A leucine with both its side chain and its backbone open to a partner lies at the centre of this site on a Pseudomonas protein of the pyridoxamine 5'-phosphate oxidase family. The structures and binding effects described here all come from computation, and none is an experimental finding.

Target sequence: MIEITADMEVIIKQAILSSVVTFNENGTPNVSLKASLTVVSGGLYFIDIASPQTILNLRLNPAVEINVIDITQRRGYRFKGRALILLSNEDEFLVIANWVRAANGPEHPVHHVIKIEATSITPLLSPARVYGQSSSKSK

Starting minibinder: MDEEFISSLAYYLASLFGPDNVIDADLNLDPVDDDPSSNRYKATFQVFYREDGKLKEKIVAKGEEIDFDELIKLF

Here is the predicted structure of the unmutated complex.
């Protein structure tokens, strides 16, 4: 069981957007961006508003990769795992939907709630920033 | 096309709408054929964002076949 650490929660909170990678039937990647990645009671979730291909992909193949980068610190995490699309009558769905609307306003759409069961978490560093910024700054 | 490149492109395109305004962005690049060297995609891109207290949508592509370079020009 992979746990979401406090540093991961900080990075998730500070990121503006996360990328959500799913896989088309032919195996190629599909990417959407979500401002909604959040941690609630140790669970990792995002919502969907208008990504029907992402949802279709997850129904056929629950494999998902999520990349989160705090652009200020130039670091982040990649979560690999399985996505579970919650049913709208589940308590977890209602809890997450209420949290999203409390944070963003009552008119904020919530079409699907997706729970992520992470199987691998990899730190992401920005080597191009370290390498390129030293060179660019000097010139 | 690898996942890091597609993700970086999605972040770049979303940034054109303002870094704090984007709520949800959906970039779907589906190759037209099985040739991995092909630069043609069936592209869908839309952004949900907040402006002046209202939710707004910009739909740039709705599944048209385009070259990658042409997608960038739609902005």
């Amino acid at each position: 069981m992979i746990e979401i650490t406090a540093d991961m929660e900080v990075i998730i909170k500070q990121a503006i957007l996360s990328s959500v990678v799913t896989f088309n039937e032919n195996g190629t990647p599909n990417v959407s961006l979500k401002a909604s990645l959040t941690v609630v009671s140790g669970g990792l979730y995002f919502i969907d508003i208008a990504s029907p291909q992402t949802i279709l992909n997850l129904r056929l193949n629950p494999a998902v990769e999520i990349n989160v980068i705090d652009i200020t610190q130039r670091r982040g995490y990649r979560f690999k795992g399985r996505a579970l699309i919650l049913l709208s009558n589940e308590d977890e769905f209602l809890v997450i939907a209420n949290w999203v609307r409390a944070a963003n306003g009552p008119e904020h759409p919530v079409h699907h709630v997706i729970k992520i069961e992470a199987t691998s978490i990899t730190p992401l560093l920005s080597p191009a920033r370290v390498y390129g910024q030293s060179s660019s700054k000097s010139k | 096309m690898d996942e890091e490149f597609i993700s970086s492109l999605a972040y770049y395109l979303a940034s054109l709408f303002g870094p704090d305004n984007v709520i949800d962005a959906d970039l779907n690049l589906d190759p037209v054929d099985d040739d991995p060297s092909s630069n043609r995609y069936k592209a869908t891109f839309q952004v949900f964002y907040r402006e002046d207290g209202k939710l707004k949508e910009k739909i740039v592509a709705k599944g048209e076949e385009i070259d990658f370079d042409e997608l960038i020009k739609l902005f």

The binder's first strand pairs with the target's backbone at Val31, Leu33 and Ala35, while its first helix covers the side chains of the target's Val21, Pro29, Val31 and Leu33. Each trial mutates the running best, initially this starting design.

## Trial 1: F48Y

What does F48Y, which adds a hydroxyl on the binder's second strand, achieve? The variant ranks about the same and is not kept. Like phenylalanine, Tyr48 rests against the target's Ile49. It also reaches Pro109, without evident benefit.

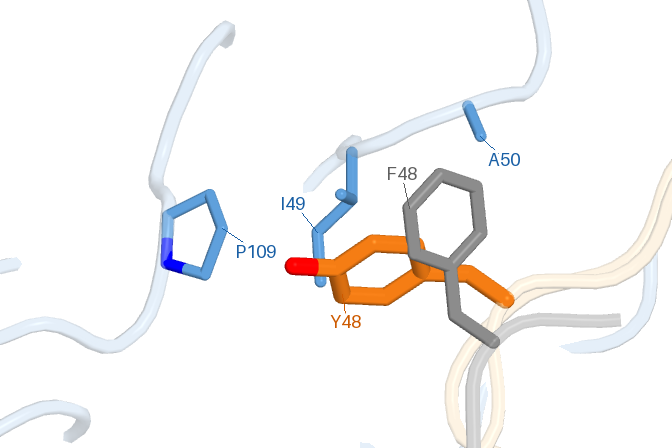
F48Y beside the target's Ile49, Ala50 and Pro109, with the old side chain gray, the new one orange and target residues blue. Throughout, dashed lines are the polar contacts of just the one model drawn; only those that persist from model to model count as bonds in the text.

## Trial 2: M1I

How does M1I fare at the binder's N-terminus? It is predicted to diminish binding and is dropped. Met1 only grazes the target's Pro29, whereas Ile1 lies against Val31. The binder shifts, however, and its Glu3 leaves the target's Val21, Phe23 and Pro29, which may outweigh the gain.

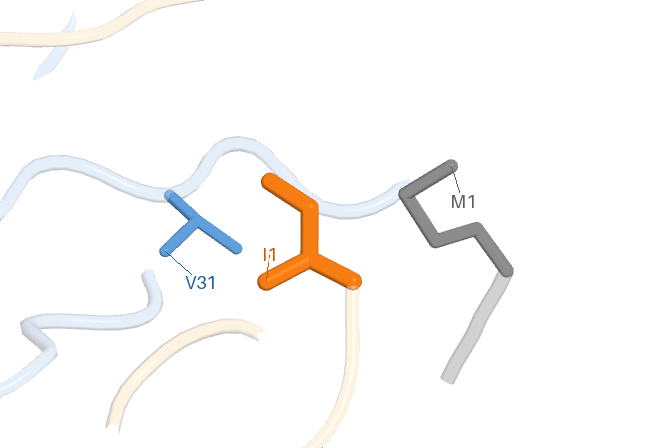
M1I and the target's Val31, with the old binder overlaid on the new pose.

## Trial 3: R50L

What follows when R50L removes a charge from the second strand? The design ranks worse and is set aside. Arg50 merely brushes the target's Asn104, yet the leucine variant cannot be placed reliably. So faint a contact does not explain the result.

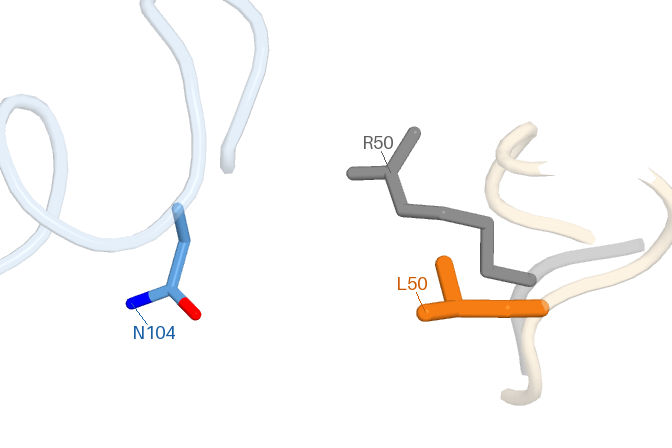
R50L near the target's Asn104, with the variant overlaid on the earlier pose.

## Trial 4: E4S

And E4S, in the first helix? This variant is expected to be a weaker binder and is discarded. Glu4 forms a salt bridge with the target's Arg78, which short, uncharged serine cannot reproduce. That loss may be why the variant's position becomes uncertain.

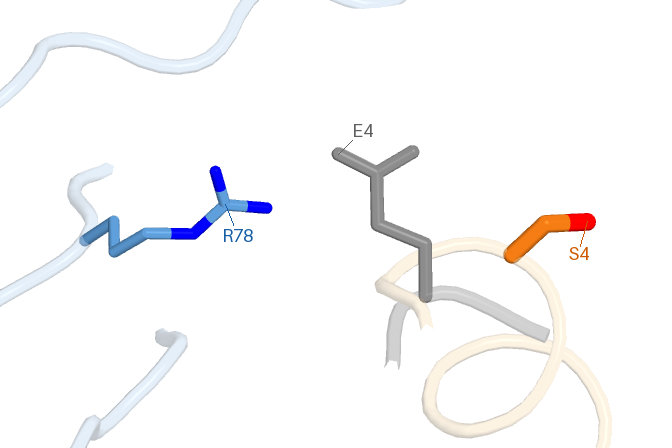
E4S opposite the target's Arg78, with the variant overlaid on the earlier pose.

## Trial 5: I6V

Does trimming one carbon from that helix with I6V matter? It ranks worse, so isoleucine stays. Ile6 covers the target's Pro29 and Val31, while Val6 meets Ser19 in a shifted pose that also pulls the binder's Glu3 off its patch. Valine may be too small to hold the helix in place.

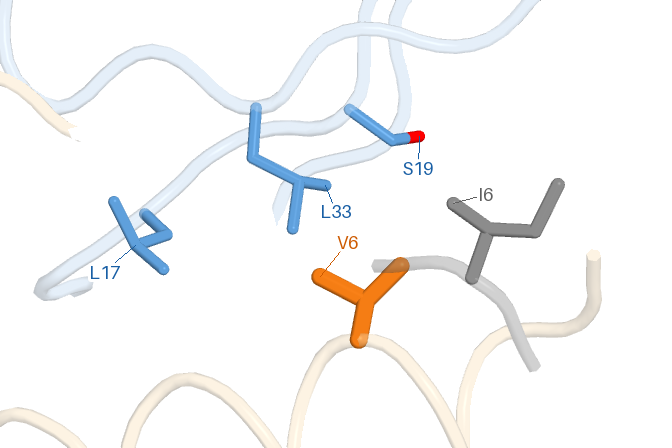
I6V with the target's Leu17, Ser19 and Leu33, the old binder overlaid on the new pose.

## Trial 6: N28Q

What happens when N28Q lengthens an amide on the first strand? Binding is predicted to diminish, and the mutation is dropped. Asn28 nestles against the target's Asn30 and hydrogen-bonds to it. With glutamine no dependable pose emerges, perhaps because the amide overshoots its partner.

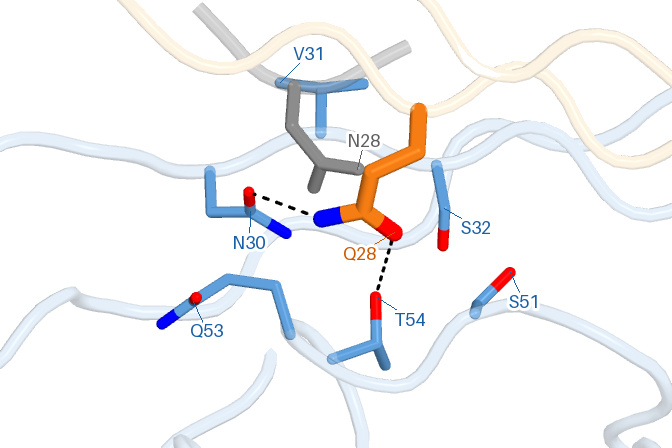
N28Q near the target's Asn30, Ser32 and Gln53.

## Trial 7: E3M

What comes of E3M, a nonpolar replacement in the first helix? The variant ranks worse and is not retained. Glu3 lies on the target's Val21, Phe23 and Pro29, close to the like-charged Glu65. Met3 escapes that repulsion but settles on Asn67, Ile69 and Leu124. The shift takes the binder's Ile6 off the target's Pro29 and Val31, a plausible cost.

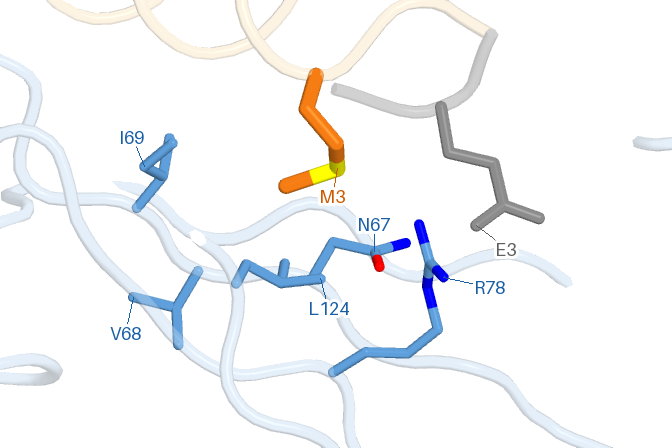
E3M with the target's Asn67, Ile69 and Leu124, the old binder overlaid on the new pose.

## Trial 8: L55F

How does L55F, on the third strand, compare? It is predicted to boost binding and becomes the running best. Leu55 scarcely reaches the target's Pro109, whereas Phe55 lies against Glu107, His108 and Pro109. The broad ring seems to cover a loop surface that leucine leaves open.

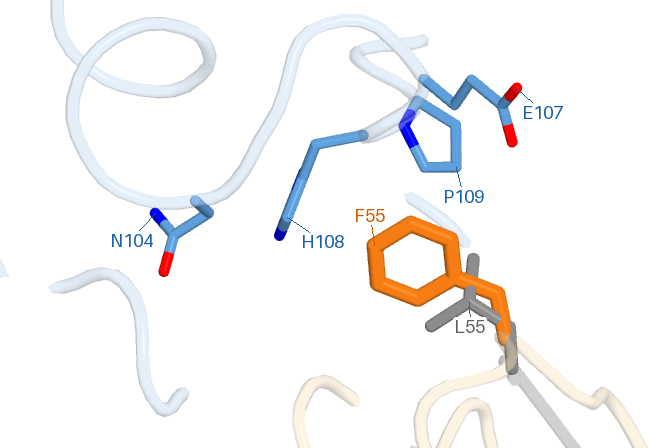
L55F beside the target's Glu107, His108 and Pro109.

## Trial 9: I23L

What if I23L moves a side-chain branch on the first strand? The design ranks far worse and is abandoned. Ile23 shares a backbone hydrogen bond with the target's Ala35, but Leu23 only skims that area and the binder shifts. Isoleucine's beta-branching favors strands and may keep the backbones aligned.

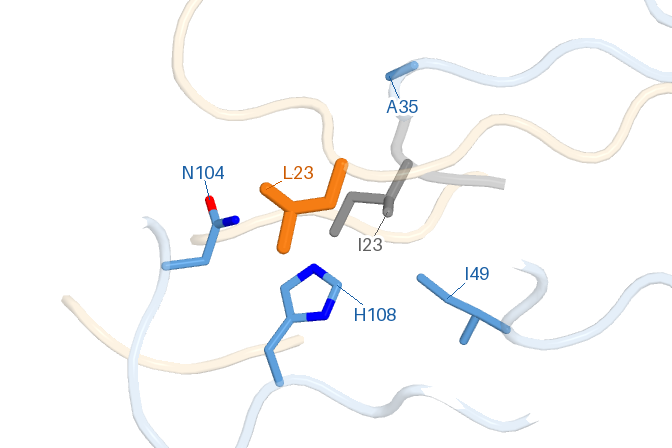
I23L among the target's Ala35, Ile49, Asn104 and His108.

## Trial 10: D26E

What does D26E, a longer acid on the same strand, do? The variant is expected to be a stronger binder and takes over as the running best. Asp26 already touches the target's Ser32 and Ser51 and hydrogen-bonds to Asn30, Thr54 and the backbone of Gln53 and Thr54. Glu26 preserves all this and adds packing against Asn30 and Gln53, apparently filling the polar pocket more snugly.

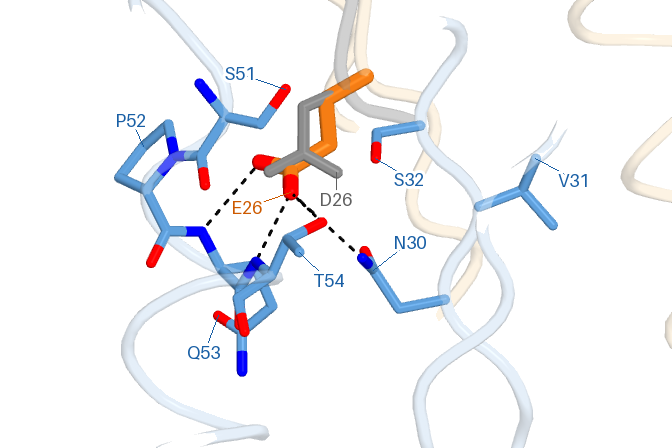
D26E with the target's Asn30, Ser32, Ser51, Gln53 and Thr54.

## Trial 11: I6R+Y11L

How does the first helix take I6R+Y11L? The ranking is essentially unchanged, and neither mutation is kept. Arg6 trades the target's Pro29 and Val31 for hydrogen bonds to Ser19, packing on Val21 and Asn67, and a salt bridge with Glu65. Leu11 loses tyrosine's hold on the target's Leu17 and Leu33. Gain and loss may cancel, though neither is tested alone.

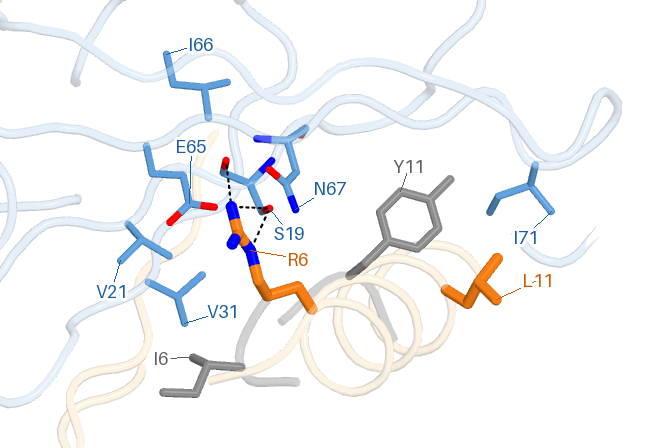
I6R+Y11L with the target's Ser19, Val21, Glu65 and Asn67, the old binder overlaid on the new pose.

## Trial 12: F55V

What about a smaller residue on the third strand, with F55V? It ranks worse, so phenylalanine remains. Val55 makes no lasting contact, leaving the target's Glu107, His108 and Pro109. Together with the leucine comparison, this suggests that reach matters here.

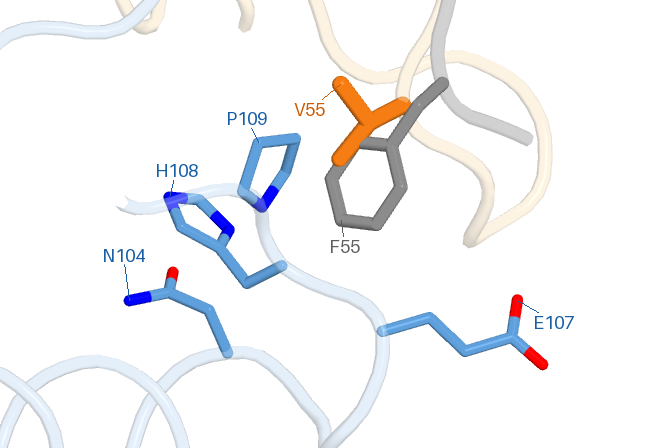
F55V beside the target's Glu107, His108 and Pro109.

## Trial 13: E26A

Where does E26A leave the first strand? The variant is expected to be a much weaker binder and is discarded. Alanine cannot supply glutamate's hydrogen bonds to the target's Asn30, Gln53 and Thr54, and no trustworthy pose results. That network probably anchors the strand.

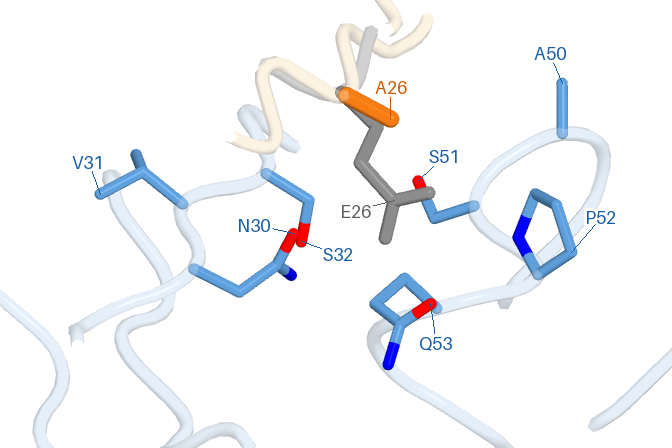
E26A near the target's Asn30, Ser51 and Gln53, with the variant overlaid on the earlier pose.

## Trial 14: E3Q+D30E

What does E3Q+D30E bring to the first helix and strand? The pair is predicted to boost binding and joins the running best. Gln3, unlike methionine, stays on the target's Val21 and Pro29, and it replaces the like-charge encounter with Glu65 by a hydrogen bond. Asp30 hardly meets the target's Asn26 and Thr28, while the longer Glu30 rests on Asn24. Either mutation, or both, could be responsible.

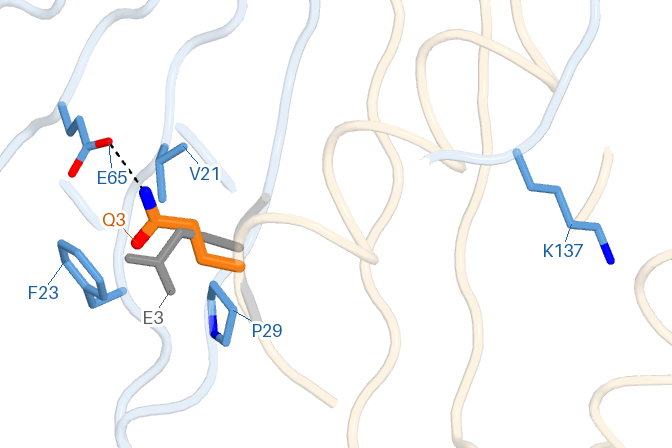
E3Q with the target's Val21, Phe23, Pro29 and Glu65.

## Trial 15: L9F+A10Q

How do larger helix residues fare in L9F+A10Q? The design ranks far worse and is dropped. Phe9 reaches the target's Val31 and Leu33, where leucine had no stable contact. Gln10 keeps alanine's contact with Leu33 and adds packing and a hydrogen bond at the target's Leu17. Yet the binder moves, and its Gln3 loses the target's Val21, Pro29 and Glu65. The combined bulk may displace the helix.

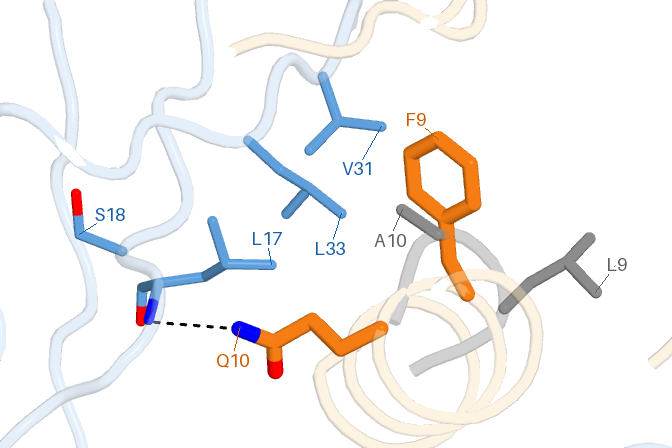
L9F+A10Q with the target's Leu17, Val31 and Leu33, the old binder overlaid on the new pose.

## Trial 16: P31S

What happens when P31S loosens the first strand's backbone? Binding is predicted to diminish, so proline stays. Both residues only graze the target near Thr28. New backbone hydrogen bonds appear elsewhere, but the binder's Gln3, Tyr11 and Glu30 lose the target's Pro29, Ser19 and Asn24, respectively. Proline's rigidity may help position them.

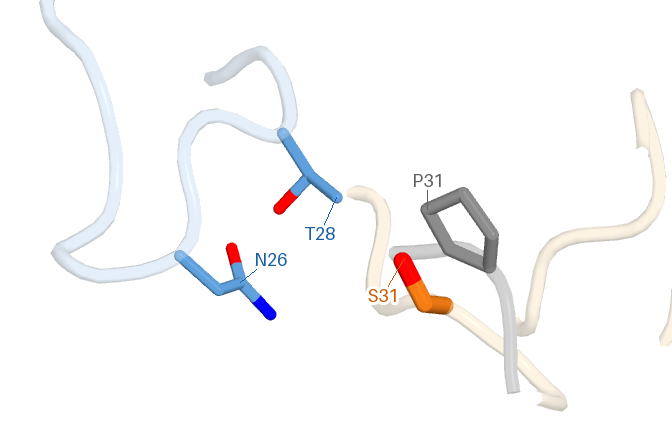
P31S near the target's Asn26 and Thr28.

## What this target wants

The best design carries E3Q+D26E+D30E+L55F and ranks far better than the start, with a confidently predicted interface.

Final sequence: MDQEFISSLAYYLASLFGPDNVIDAELNLEPVDDDPSSNRYKATFQVFYREDGKFKEKIVAKGEEIDFDELIKLF

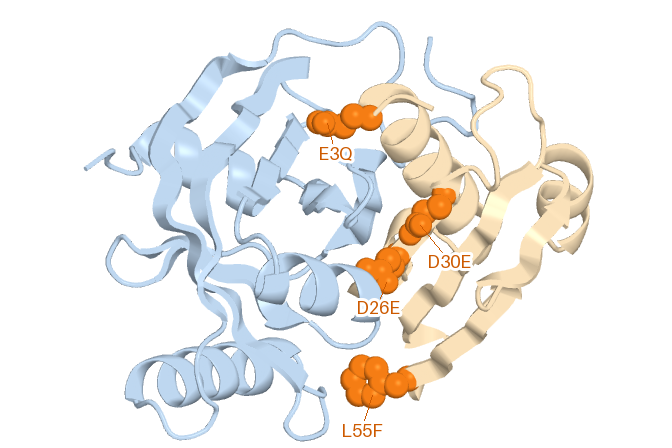
The final complex, with the target pale blue, the binder pale orange and side chains that differ from the start as orange spheres.

The predictions favor a binder strand paired with the target's Val31, Leu33 and Ala35. Along it, they prefer beta-branched Ile23, Glu26 in the polar pocket, short Asn28 against the target's Asn30, and rigid Pro31. Binder position 55 does best with an aromatic ring reaching the target's Glu107, His108 and Pro109.

In the helix, they favor Glu4 opposite the target's Arg78 and Ile6 over valine. Gln3 beside the target's Glu65 is supported only jointly with the binder's Glu30.

They disfavor shrinking binder positions 4, 26 or 55, enlarging 9 and 10 together, and putting leucine at 50. Above all, they warn against new contacts that come at the price of moving the helix off the target's Val21 and Pro29.